The target is gamma-glutamylcyclotransferase from Burkholderiaceae, possibly a single domain of it: MSQVCYFAYGSNMSAARLSERLSRFGEALIERWPGIVDGYRLTFNKVSSRQDWVGFANIEAAADCRVEGTLNAMSARALDALDSIELVPLHYRRAGVLVRDGATGRLTLAVTYVANPAMVRPNLRPTRDYLDHLLAAADVLPRAYLDHVRAVECWT

The starting design is a 65-residue minibinder: MSRRILRAFNAFLRFLKRSYQSGKFKPKNPYRYSEEELREAWKAFGGDPKDAEEIIKLIEEGGDI

Backbone model:
Amino acid sequence: MSQVCYFAYGSNMSAARLSERLSRFGEALIERWPGIVDGYRLTFNKVSSRQDWVGFANIEAAADCRVEGTLNAMSARALDALDSIELVPLHYRRAGVLVRDGATGRLTLAVTYVANPAMVRPNLRPTRDYLDHLLAAADVLPRAYLDHVRAVECWT
Amino acid sequence: MSRRILRAFNAFLRFLKRSYQSGKFKPKNPYRYSEEELREAWKAFGGDPKDAEEIIKLIEEGGDI
Repeated sequence: MSQVCYFAYGSNMSAARLSERLSRFGEALIERWPGIVDGYRLTFNKVSSRQDWVGFANIEAAADCRVEGTLNAMSARALDALDSIELVPLHYRRAGVLVRDGATGRLTLAVTYVANPAMVRPNLRPTRDYLDHLLAAADVLPRAYLDHVRAVECWT
Repeated sequence: MSRRILRAFNAFLRFLKRSYQSGKFKPKNPYRYSEEELREAWKAFGGDPKDAEEIIKLIEEGGDI
């Protein structure tokens, strides 16, 4: 069985959340560790299916910026399930990214999700509950990075 | 979730994207399909009526990466 590596930068950085989501489809998270994608910035500009003033995480090319997140080992079948959860290809699309791998110190090619342009809007904000899922990565991500996430303007 | 429902859902998401791009089943709110719109699209897709509630829930709860 081939394994794939998925880079999470949003609520799927929470090990508990990602594991629970995959389990609904009979799949599992195999291993999880930190990584960094250079040349991108974290945004919250992908519109919510439920509330069109709420934004979910996205990444966009941005020189001199970086996104920190988790690398997640899983089966190809698990990634197919995750596609469904993330409404691929309607809302997001798969993209390849080179990740500075926190376990090896080398670049790892991973799959991530990037919002389709049709789902991107200006002036959205995440909810506090959504941001709290990102903060659940405190077990593996630096406090300095998560302090920036905590400071993101959100709906209360 | 069974593999059958998962495969049907994946196919439905592709159907919705194609339909949106061709101007069919465009939502009234450009960012969100209503439940009624999703039921109509699921029927047009040929989806099993017994699965409709689960499919709607998956869309409403999904895409929050």

The site has three parts. Binder helix 1 lies along target S84 to L90, a binder loop around position 31 meets target V47, D52 and R121, and the binder's C-terminal tail reaches a pocket lined by target Y9, S11, E86 and Y92. All structures and binding changes here come from a computer model's assessment of each variant, not from experiments. Each round makes one mutation in the template, meaning the best design so far.

## Round 1: position 16

The first mutation is L to D at position 16, in helix 1, where the leucine rests against target L90. The variant is predicted to bind worse. Aspartate hardly reaches L90, and binder I59 loses contact with target L87. A short, charged side chain is probably a poor partner for a hydrocarbon surface.

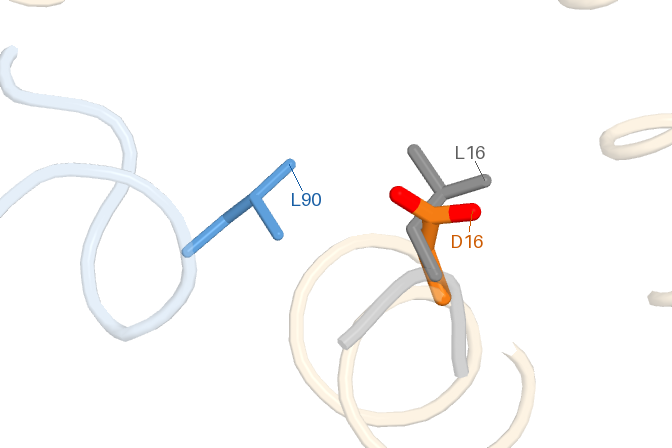
L to D at position 16 beside target L90, with the old side chain gray, the new one orange and target residues blue. Only one of the repeated predictions is pictured each time, with dashes for its possible hydrogen bonds; only those that persist from model to model count as bonds in the text.

## Round 2: position 31

Y to N at position 31 replaces a loop tyrosine lying against target V47 and R121. The modelled interface improves, and this becomes the template. Asparagine touches target D52 and hydrogen-bonds to R121, as does the backbone of binder P30, although binder I59 leaves target L87. A slimmer polar residue may let the loop settle closer.

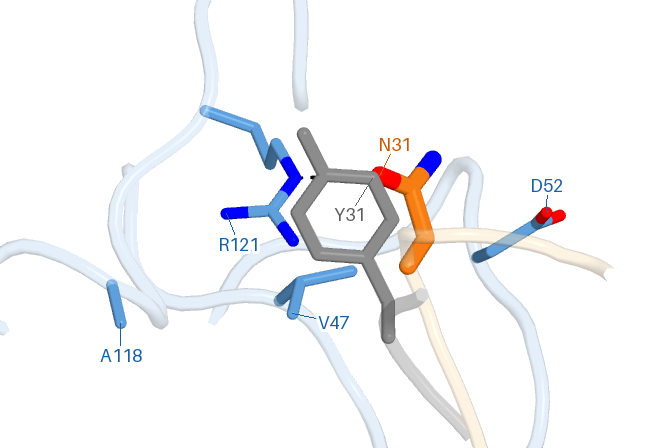
Y to N at position 31, with target V47, D52, A118 and R121.

## Round 3: position 13

In helix 1, L to V at position 13 shortens a side chain nestled among target L87, V88 and L90. The calculation strongly disfavors it. No reliable pose emerges, so new contacts cannot be read, but valine's shorter reach and lower helix propensity are plausible causes.

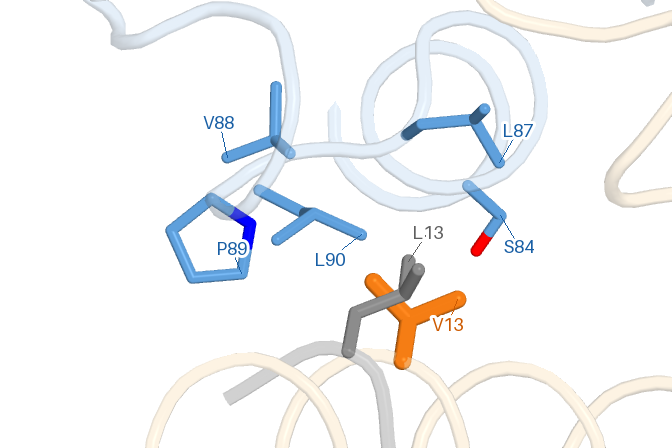
L to V at position 13, with target S84 and L87 to L90.

## Round 4: position 65

I to N at position 65 alters the terminal residue, which contacts target Y9, A57, E86, Y92 and Y113. The ranking is essentially unchanged, and the template keeps isoleucine. Asparagine retains the backbone hydrogen bonds to target S11, N12 and E86. It packs less widely, but new hydrogen bonds to Y9 and the A57 backbone may compensate.

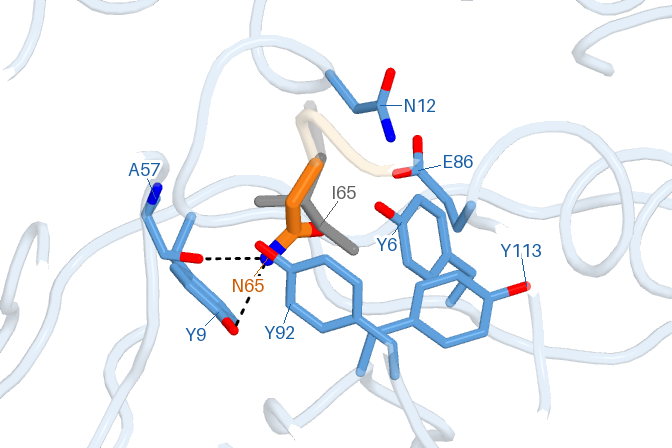
I to N at position 65, with target Y9, A57, E86, Y92 and Y113.

## Round 5: position 62

G to A at position 62 adds a methyl group to a tail residue that only grazes target S49, F56, I85 and L87. Predicted binding is far worse, and the model cannot place the binder with confidence. The tail may need a backbone shape that glycine adopts most easily.

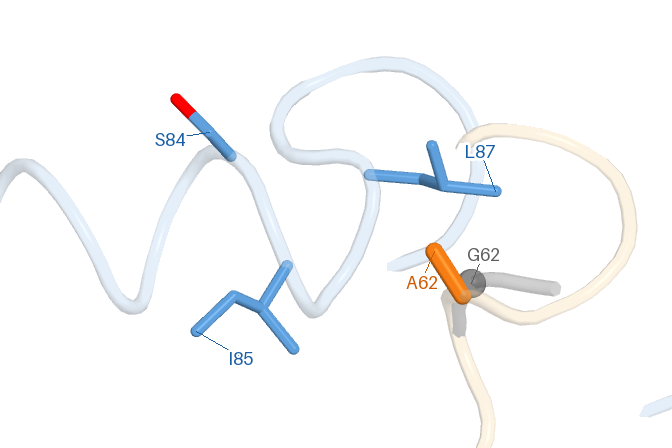
G to A at position 62, with target S84, I85 and L87.

## Round 6: position 58

L to I at position 58 changes a helix 3 residue in marginal contact with target L87. This variant ranks far lower and has no dependable pose. Interface contacts do not explain the drop; perhaps the altered branching disturbs the binder's own packing.

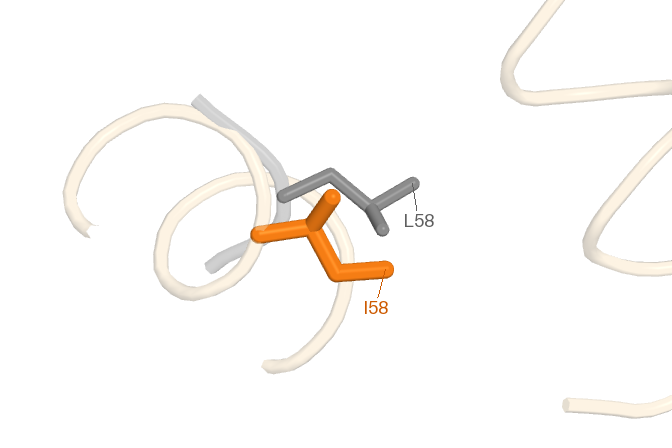
L to I at position 58, with no target residue near enough to draw.

## Round 7: position 17

K to S at position 17 trims a helix 1 lysine that leans on target P89 and L90. The calculation favors it, so serine joins the template. It touches the same two residues, leaving the gain without a clear explanation. Possibly this nonpolar patch is better off without a long, charged neighbor.

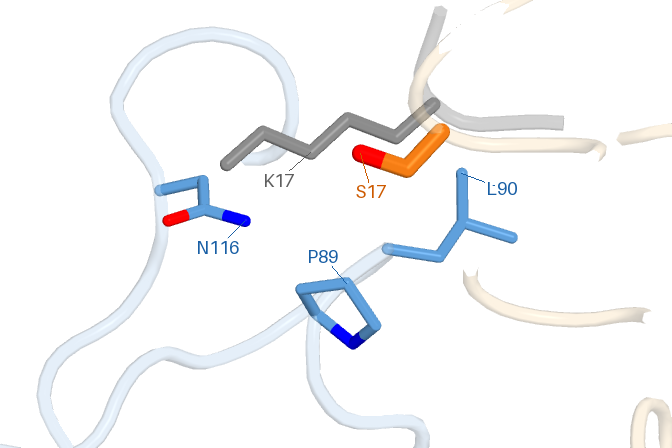
K to S at position 17, with target P89, L90 and N116.

## Round 8: position 32

R to K at position 32 swaps a loop arginine that touches target D52 and hydrogen-bonds to the backbone of target S49. Predicted binding is about level, and arginine stays. Lysine bonds to the backbone of target R50 instead, suggesting that either flexible cation can find a partner here.

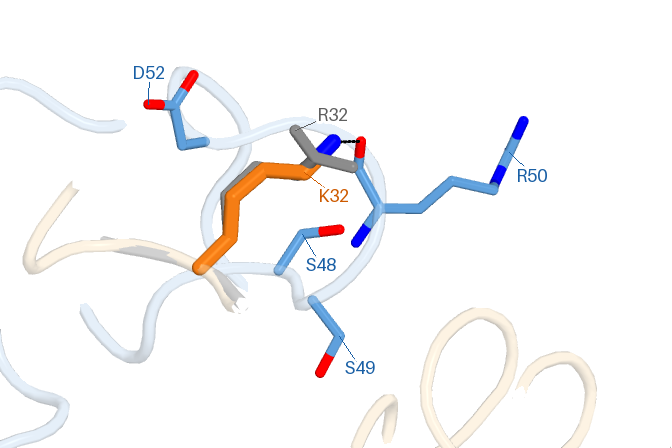
R to K at position 32, with target S48, S49, R50 and D52.

## Round 9: position 65

I to S at position 65 puts a small residue where isoleucine sits among the target's pocket tyrosines. The modelled interface deteriorates. Serine keeps backbone bonds to target S11 and E86 but packs only against Y92. It apparently gives up contact without the compensating hydrogen bonds that asparagine makes.

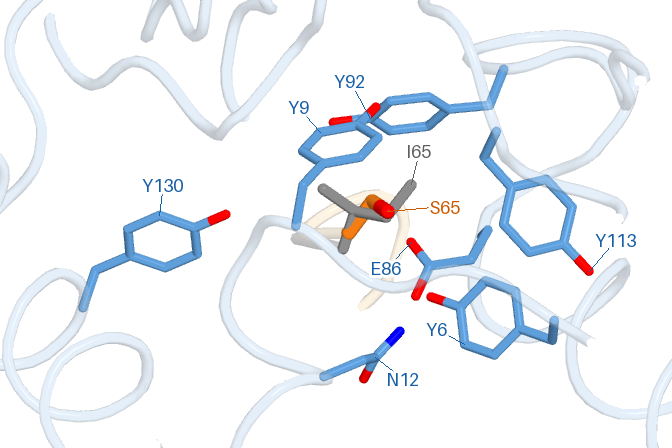
I to S at position 65, with target Y9, N12, E86, Y92 and Y113.

## Round 10: position 63

G to E at position 63 replaces a tail glycine whose backbone hydrogen-bonds to target K46 and I85. The result is heavily disfavored by the calculation, with no trustworthy placement of the binder. Crowding, added charge or lost backbone freedom could each be responsible.

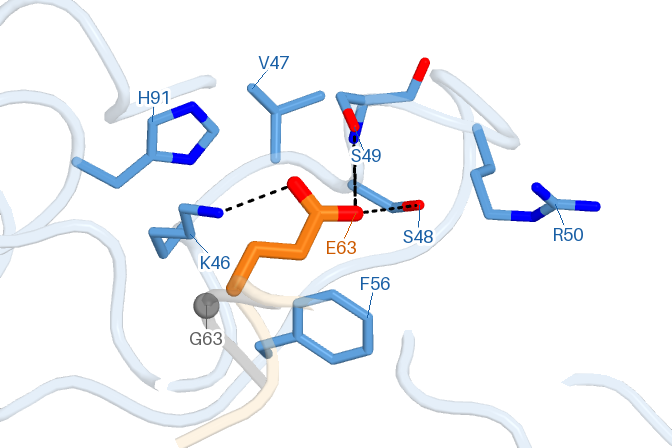
G to E at position 63, with target K46 to R50, F56 and H91.

## Round 11: position 16

L to F at position 16 enlarges the side chain resting on target L90. The variant ranks lower. Phenylalanine still touches L90, while binder M1 loses its backbone bond to target R24. Together with the aspartate result, this suggests that leucine's shape matters as well as its hydrophobicity.

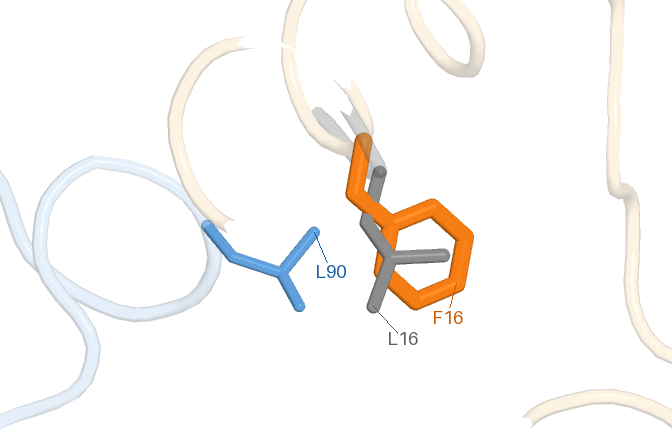
L to F at position 16, with target L90.

## Round 12: position 31

N to K at position 31 replaces an asparagine that now touches target V47, D52 and R121, hydrogen-bonding to the last. The calculation shows no real preference, so asparagine remains. Lysine keeps all three neighbors and bonds to the D52 backbone instead, which looks like an even trade.

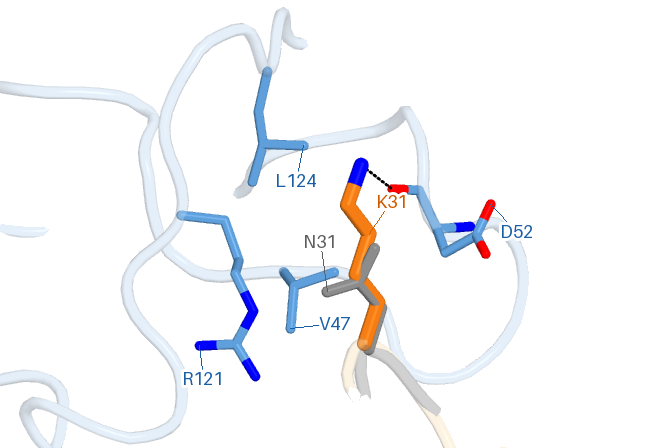
N to K at position 31, with target V47, D52, R121 and L124.

## Round 13: position 9

F to E at position 9 removes a helix 1 ring that covers target S84 and L87. The design is predicted to bind much worse. Glutamate retains S84 but loses L87, and binder D64 loses a hydrogen bond to target Y130. A carboxylate probably cannot stand in for the ring against leucine.

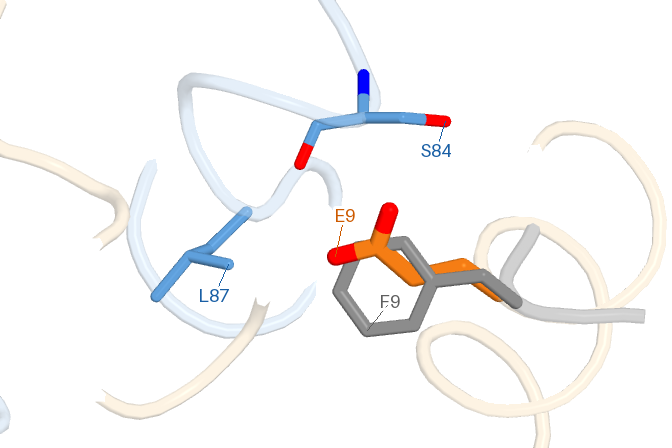
F to E at position 9, with target S84 and L87.

## Round 14: position 13

L to V at position 13 returns, this time in the template carrying S17, where leucine still contacts target L87, V88 and L90. It ranks lower. Here a pose is available, and valine reaches only L87, supporting the idea that it is too short to span the patch.

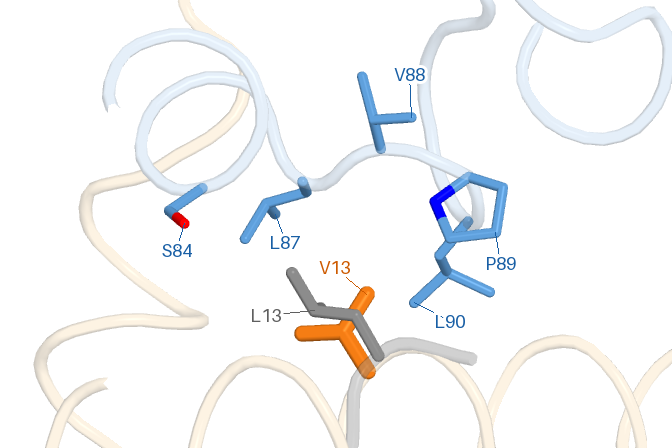
L to V at position 13, with target S84, L87, V88, P89 and L90.

## Round 15: position 32

R to Y at position 32 exchanges the arginine that engages target S49 and D52 for an aromatic residue. The calculation disfavors the change. Tyrosine lies against S49 but loses both the hydrogen bond and the D52 contact. A rigid, neutral ring seems less able than arginine or lysine to reach the target's backbone here.

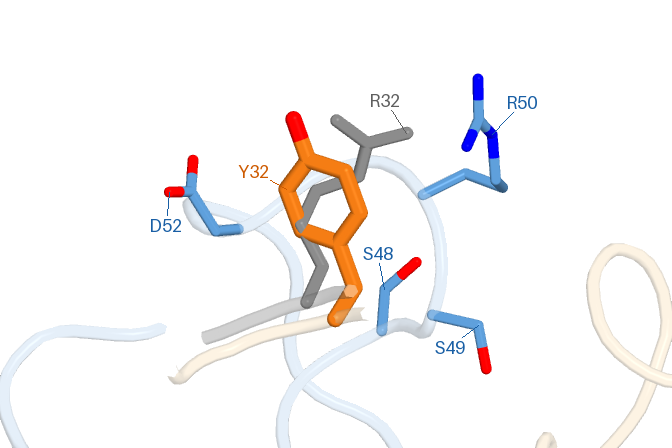
R to Y at position 32, with target S48, S49, R50 and D52.

## Round 16: position 62

G to Y at position 62 places a large ring where glycine skims target S49, F56, I85 and L87. Predicted binding worsens. Tyrosine does pack against target F25, I85 and L87, and binder E61 gains a salt bridge to target R24, but binder D64 loses its backbone bond to target E86. The added contacts may partly offset the cost of losing glycine, which would explain why alanine fares worse.

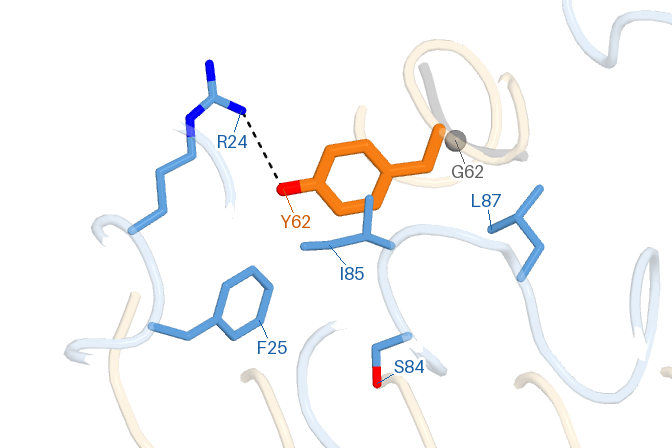
G to Y at position 62, with target R24, F25, I85 and L87.

## Round 17: position 60

E to Q at position 60 neutralizes a helix 3 residue at the fringe of target S49 and R50. It ranks higher and becomes the template. Glutamine is just as peripheral, so its own contacts do not explain the gain. Elsewhere, binder Y20 meets target M119 while binder N31 stops packing against target D52 and R121, perhaps reflecting a small shift in pose.

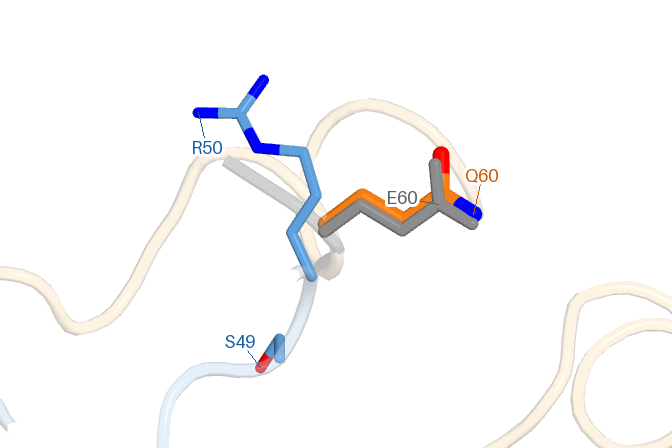
E to Q at position 60, with target S49 and R50.

## The resulting design and what the target wants

The best design carries Y to N at position 31, K to S at position 17 and E to Q at position 60. It ranks far above the start, with a confidently predicted interface.

Its sequence is: MSRRILRAFNAFLRFLSRSYQSGKFKPKNPNRYSEEELREAWKAFGGDPKDAEEIIKLIQEGGDI

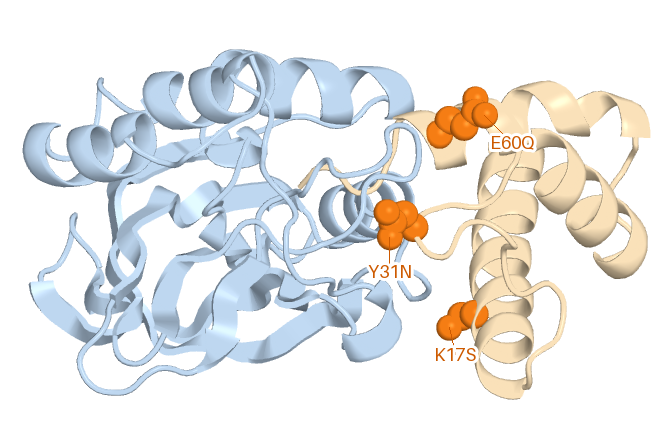
The whole final complex, with the target pale blue, the binder pale orange and the mutated side chains as orange spheres.

The predictions favor a hydrophobic helix face against target L87 to L90, with phenylalanine at binder position 9 and leucines at 13 and 16. They disfavor acids at 9 and 16, valine at 13 and phenylalanine at 16. Beside this face, serine is preferred to lysine at 17.

In the tail, they favor glycines at 62 and 63, leading into binder D64, which is never mutated but forms modelled salt bridges with target R17 and R21. Position 65 appears to need either isoleucine's packing or asparagine's hydrogen bonds, while serine falls short.

In the binder loop, the calculation prefers a polar, nonaromatic residue at 31 and a flexible cation at 32, with tyrosine disfavored at both. In helix 3, it favors glutamine over glutamate at 60 and leucine over isoleucine at 58, so even positions with little target contact deserve care.